Recognition of a bacterial cyclic nucleotide-binding domain protein by a minibinder

A tyrosine stands out on the helical surface of the target, a bacterial cyclic nucleotide-binding domain-containing protein. It offers a partner both a broad ring to pack against and a hydroxyl for hydrogen bonding.

Target sequence: MKTLDVVIAEHPFFSGFDPAHTALIAGCGRIAAYQPGEFLFQAGLPADDFFLLRRGTVALELEVPGRGPFRFGTATAGEVIGWSWLFPPYEWQFDARAIDAVGVVRFDGACLRGKCEADPVLGYAVMKAFAGVLVDRFIDTRLQLVDVYGHRG

Starting binder, 67 residues: MMTFSEFVSAAQRIYRAVLRNGGSFDPENFSPEARRDLEEMLDYLEEHGLDPEPLAKIIFAAGELSR

This tyrosine, target Y124, meets the binder's second and third helices and the loop between them. The binder's first helix lies against target L86, F87, E117 and M127, and its third continues past target A131 and V135. All structures and binding effects described here are computed, and none is measured. Each trial mutates the best binder so far, called the reference, and is compared with it.

Trial 1. Once L50→F/K57→R/S66→Q is in the sequence, affinity is predicted to be lower. The phenylalanine keeps the leucine's contacts with target V121 and Y124 and adds P120. The arginine, however, only grazes target A131 and V135, where the lysine packs, and binder position 66 stays peripheral. The lost packing may outweigh the gain, although the effects cannot be separated. The starting design remains the reference.

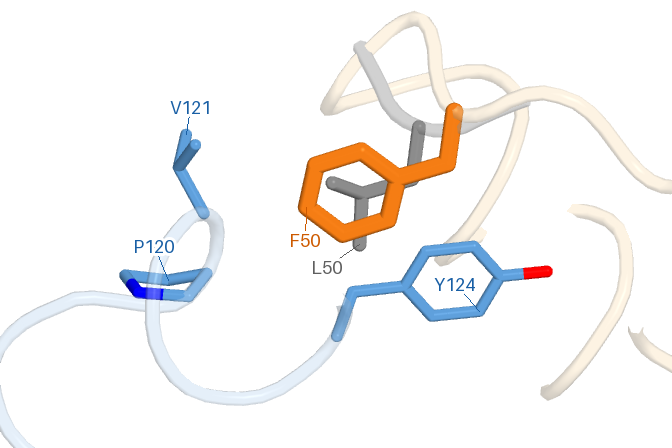
L50→F beside target P120, V121 and Y124, with the old side chain gray, the new one orange and target residues blue. Throughout, dashed lines are the polar contacts of just the one model drawn; the text goes by what most predictions agree on, which may be fewer bonds.

Trial 2. What S9→G/Q12→D/I58→V does to modelled binding is weaken it. Binder I58 rests on target Y124, M127 and K128, whereas the shorter valine packs only against A131. The aspartate lies against target F87 but lacks the glutamine's hydrogen bond to the P88 backbone. Either loss could matter, as could glycine's tendency to loosen a helix. None of these mutations is kept.

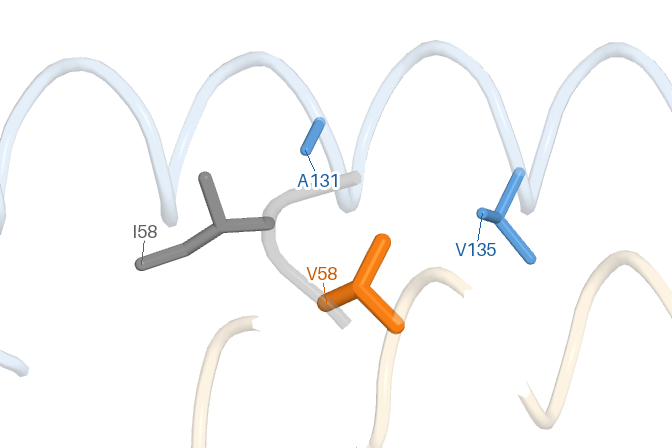
I58→V with target A131 and V135, the old binder laid onto the new pose.

Trial 3. The computed interface after D51→L/P54→S/E64→R is plausibly less stable. Target Y124 loses both its hydrogen bond with the binder backbone at position 51 and its packing against the proline. The new arginine reaches target F138 and R142, bringing like charges together. Binder E53 gains a salt bridge to target K128, apparently too little to compensate, and the reference stands.

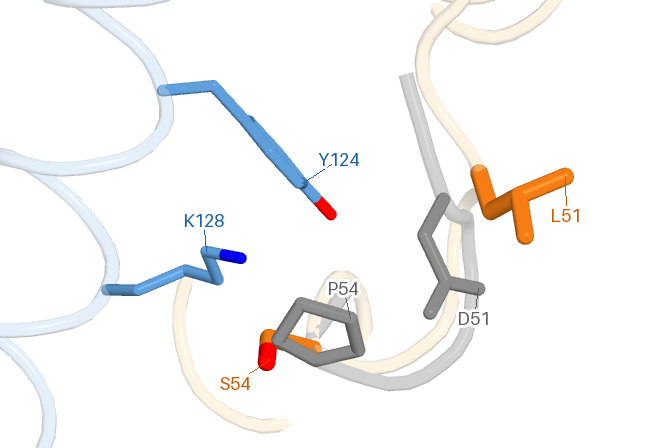
P54→S and D51→L with target Y124 and K128.

Trial 4. In the L45→I/I58→E/S66→A variant, the binder's predicted hold on the target is far weaker. No reliable bound arrangement emerges, so the new contacts are unknown. In the reference, binder L45 and I58 both lean on target Y124, and I58 also meets M127 and K128. Burying a carboxylate there would cost it its surrounding water, a likely but unproven cause. The variant is dropped.

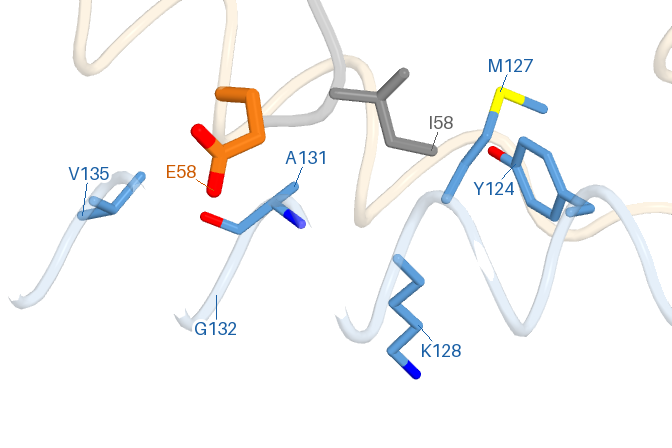
I58→E laid onto the earlier design's pose, with target Y124, M127, K128, A131, G132 and V135.

Trial 5. With I58→H alone in the sequence, affinity is expected to be lower. The histidine hydrogen-bonds to the backbone of target K128 and packs against K128 and A131, but gives up the isoleucine's contacts with Y124 and M127. A polar ring seems a poor substitute for a branched hydrocarbon here, even with a hydrogen bond gained. The reference keeps I58.

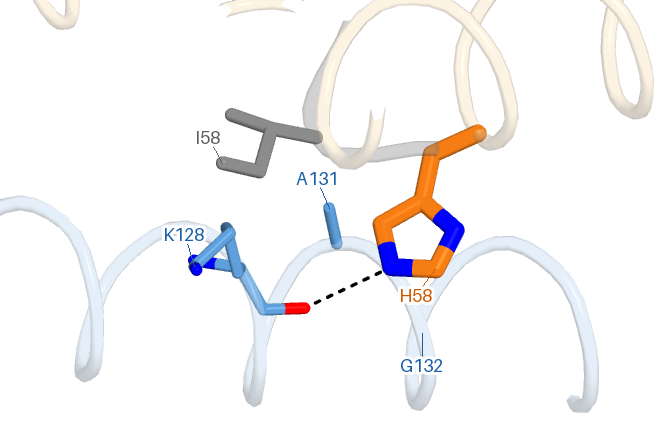
I58→H with target K128, A131 and G132, the old binder laid onto the new pose.

Trial 6. What S66→A does to predicted binding is strengthen it. Near the end of the binder's third helix, the serine just brushes target R142, and the alanine touches target P88 and P89 as lightly. These contacts do not explain the gain; alanine's greater preference for helices may contribute. The variant becomes the reference.

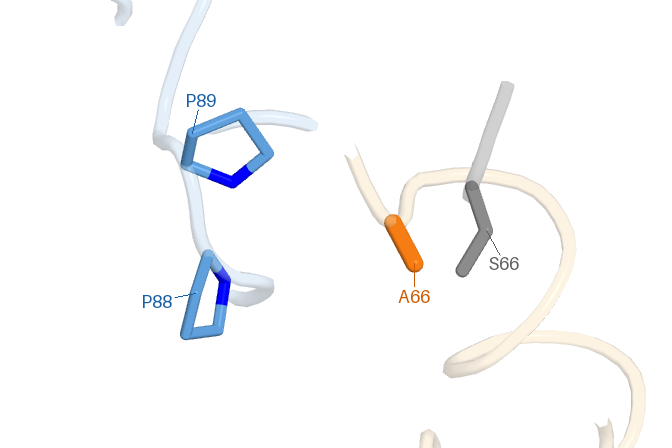
S66→A with target P88 and P89.

Trial 7. The modelled interface after F4→W/Y15→L/L65→R is plausibly more stable. Like the phenylalanine, binder W4 sits against target L86, C116, E117 and G123. It leaves M127, but reaches W85 and R113 and hydrogen-bonds to the G123 backbone, as an indole can and a phenyl ring cannot. Binder position 65 exchanges target W83, F87 and L134 for packing on I139 and salt bridges to D136 and D140. Position 15 has no lasting contact before or after. The binder also shifts: its V8 gains target L86 and M127, its Q12 trades the bond to P88 for packing on F87, and its Y44 and P54 cease to pack on P120 and Y124, respectively. Both the tryptophan and the arginine may contribute, and all three mutations are carried forward.

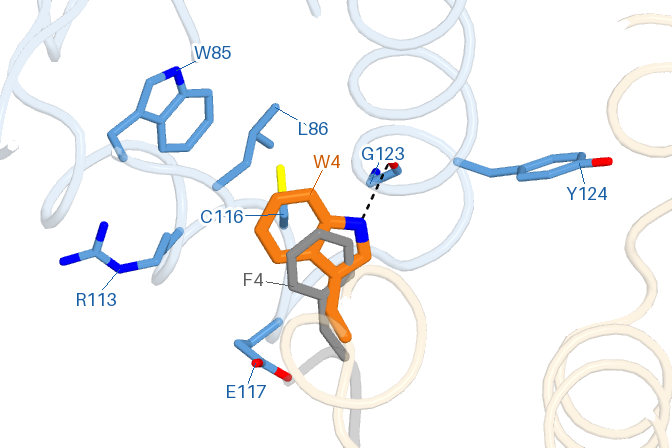
F4→W with target W85, L86, R113, C116, E117, G123 and Y124.

Trial 8. In the L45→Y/P52→A/L55→Q variant, the computed hold on the target is much weaker. The binder cannot be placed with confidence. In the reference, the mutated residues all lie around target Y124: L45 packs against it, P52 skims it, and L55 makes a backbone hydrogen bond to it while covering both it and M127. Replacing the leucines with more polar residues may disrupt this cluster or the binder's own fold. The reference is retained.

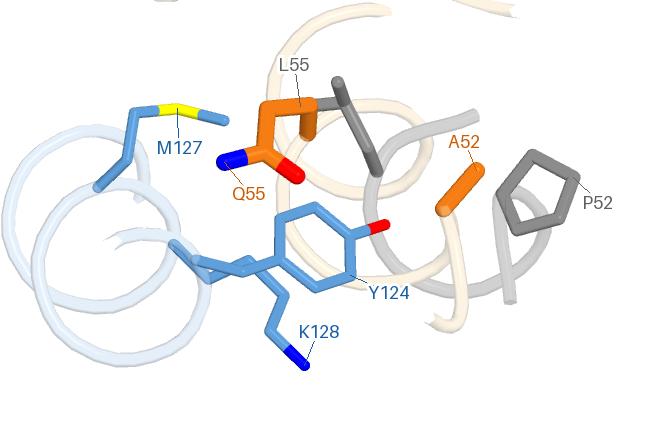
L55→Q and P52→A laid onto the earlier design's pose, with target Y124, M127 and K128.

Trial 9. Once A11→V/R16→Q/E39→R is in place, predicted affinity is higher. The valine, on the binder's first helix, reaches target M127, which the alanine does not, while binder L55 loses its contact with that methionine. Positions 16 and 39 make no persistent target contact in either form. Added nonpolar bulk against M127 is the most visible explanation, but it is not tested alone. All three mutations enter the reference.

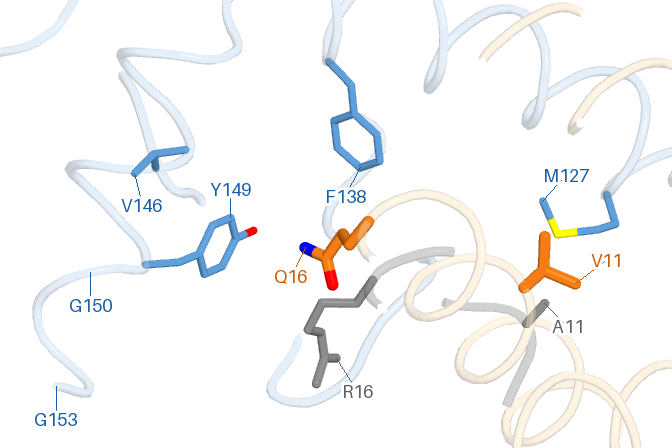
R16→Q and A11→V with target M127, F138, V146, Y149, G150 and G153.

Trial 10. The expected effect of Q12→V/F60→R is to strengthen binding. Glutamine and valine at binder position 12 both lie against target F87, and neither residue at position 60 engages the target steadily in this pose. A nonpolar side chain may suit the aromatic ring better, though the contacts leave the cause open. Both mutations are kept.

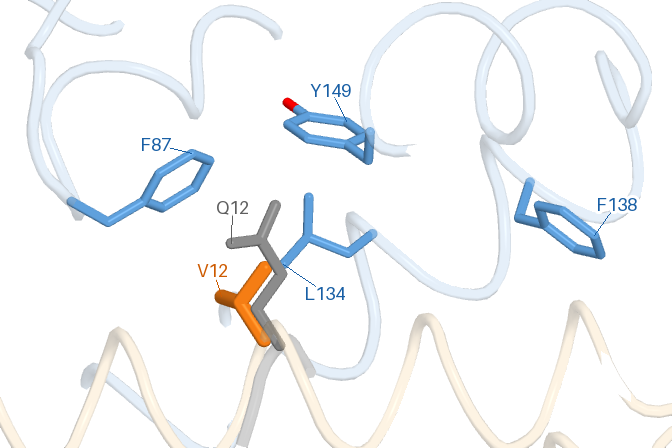
Q12→V with target F87, L134, F138 and Y149.

Trial 11. The predicted interface after E40→N/H48→N/A61→E is plausibly about as stable as before. Asparagine takes over the histidine's contact with target P120, and binder positions 40 and 61 form no stable contact either way. The meeting of the second helix with this proline seems not to require a ring. The reference does not change.

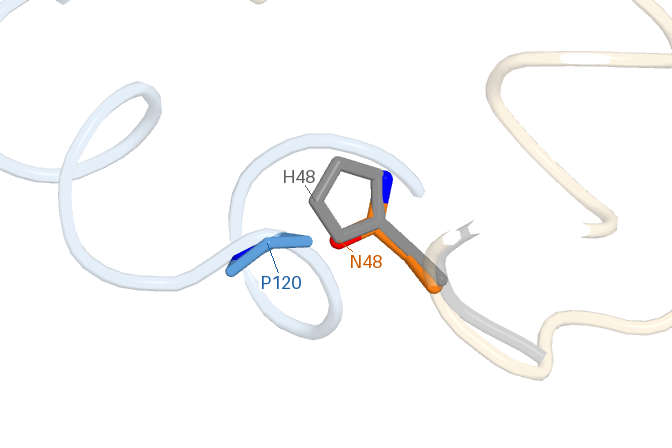
H48→N with target P120.

Trial 12. In the S5→T/N29→D variant, the modelled hold on the target is essentially unchanged. The threonine lacks the serine's side-chain hydrogen bonds to target Y90 and E117, but keeps the backbone bond to E117 and packs against P88, perhaps an even exchange. Position 29, in a binder loop, stays out of steady contact. Neither mutation is adopted.

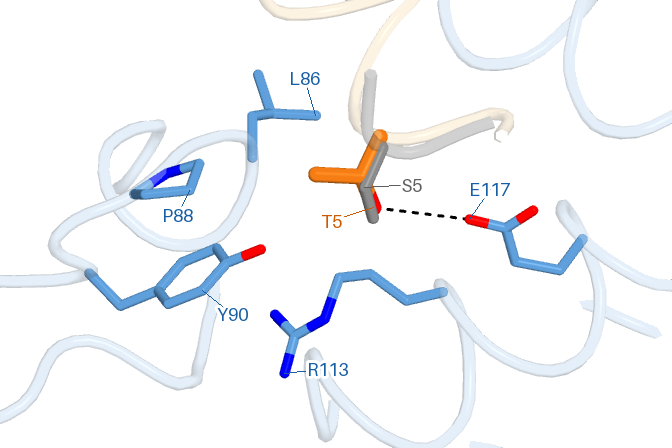
S5→T with target L86, P88, Y90, R113 and E117.

Trial 13. With L19→F/Y44→F/P52→E in the sequence, affinity is predicted to be far lower. Binder position 19 moves from target F138 to L145, F44 settles on target P120, and position 52 loses its light touch on Y124. The pose shifts, and binder E53 gains packing on target Y124 and a salt bridge to K128. However, binder L50 leaves P120, and the backbone hydrogen bonds of D51 and L55 with Y124 disappear. Those bonds may be worth more than the new contacts. The variant is set aside.

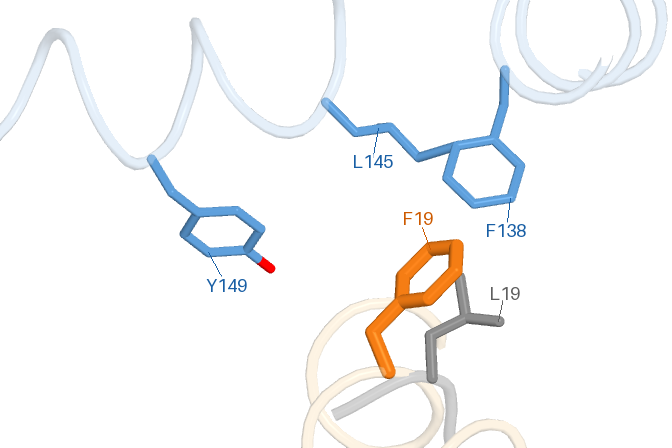
L19→F with target F138, L145 and Y149, the old binder laid onto the new pose.

Trial 14. What S9→V does to computed binding is leave it much as it is. The serine grazes target F87 and P88, and the valine grazes only F87. Binder L55 picks up a contact with target K128, without evident benefit. Position 9 appears to lie at the rim, where extra hydrocarbon buys little, and the reference keeps its serine.

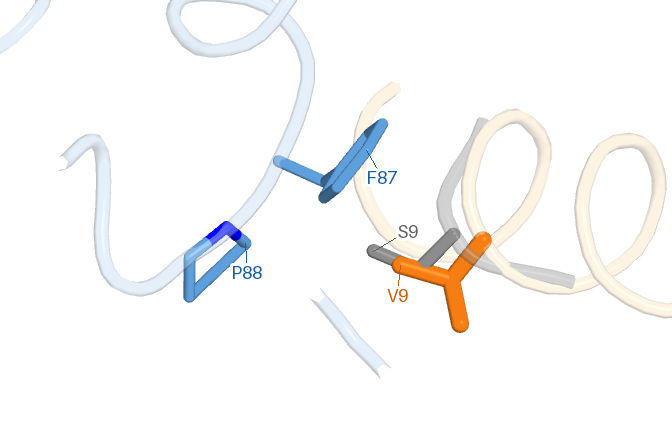
S9→V with target F87 and P88.

Trial 15. After L45→I/H48→I/I58→Y, the interface is predicted to be much less stable. The new isoleucines preserve the contacts with target Y124 and P120. The tyrosine lies on target A131 and G132 instead of K128 and A131, while binder L50 loses target P120 and binder R65 loses I139. A large ring against such small residues may pry the third helix away, although β-branching at positions 45 and 48 could also strain the second. The reference stays.

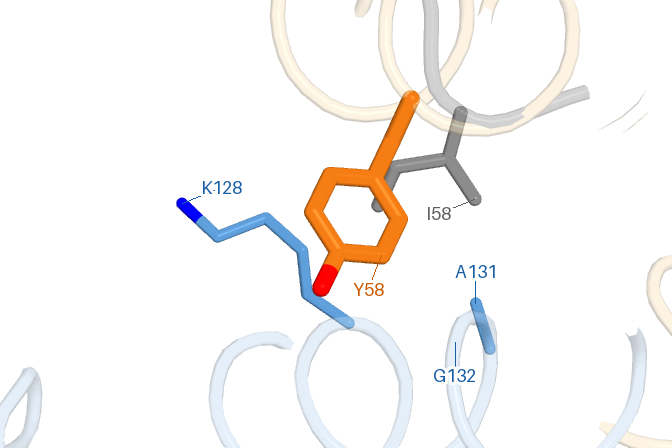
I58→Y with target K128, A131 and G132.

Trial 16. In the I58→H variant of the present reference, the expected hold on the target is weaker. The isoleucine packs against target K128 and A131, whereas the histidine scarcely reaches K128. Agreement with trial 5, despite the altered pose, suggests that this position prefers a snug aliphatic side chain. I58 is retained.

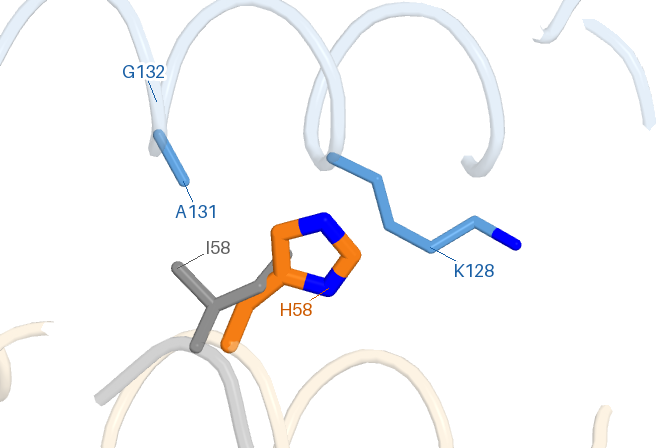
I58→H with target K128, A131 and G132.

Trial 17. Once W4→F/L15→Y/Q16→R is in the sequence, computed affinity is far lower. Each mutation restores a starting residue. The phenylalanine keeps target C116, E117 and G123 but loses W85, L86, R113, V126 and the hydrogen bond to G123. Binder L15 by now packs on target A131, which the tyrosine fails to do, and position 16 remains without a steady partner. An underfilled pocket at position 4 is the likeliest cause, though not an isolated one. The mutations are discarded.

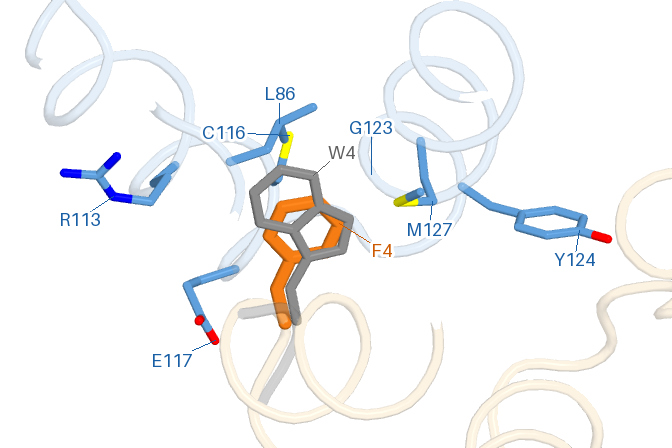
W4→F with target L86, R113, C116, E117, G123, Y124 and M127.

The best design overall is the reference established in trial 10, which is predicted to bind far better than the start, with a confidently modelled interface. It carries F4→W/A11→V/Q12→V/Y15→L/R16→Q/E39→R/F60→R/L65→R/S66→A.

Final sequence: MMTWSEFVSAVVRILQAVLRNGGSFDPENFSPEARRDLREMLDYLEEHGLDPEPLAKIIRAAGERAR

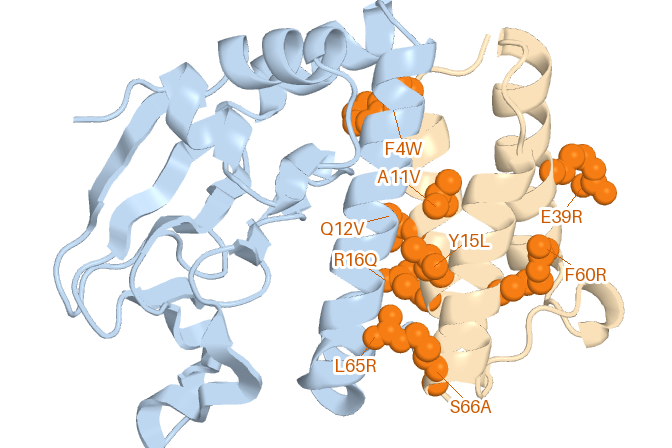
The whole final complex, with the target pale blue, the binder pale orange and the side chains that differ from the start as orange spheres.

The predictions favor a binder whose first helix places tryptophan at position 4, in the pocket lined by target W85, L86, R113 and C116, with a hydrogen bond to the G123 backbone. Serine or threonine at position 5 keeps a backbone bond to target E117. Nonpolar binder residues F7, V8, V11, V12, L15 and L19 then cover the target's hydrophobic strip, including F87, M127, A131 and F138. On the third helix, the favored design has arginine at 65, paired with target D136, and alanine at 66. Only that alanine's benefit is shown in isolation.

Around target Y124, the predictions favor leucines at binder positions 45, 50 and 55, intact backbone hydrogen bonds at 51 and 55, and isoleucine nearby at 58. They disfavor histidine at 58 and, on the weaker evidence of combined mutations, valine, glutamate or tyrosine there, a smaller ring at 4, and more polar replacements for the leucines at 45 and 55. Peripheral positions such as 9 allow more freedom, but in these models an added salt bridge does not make up for a loosened grip on the target's tyrosine.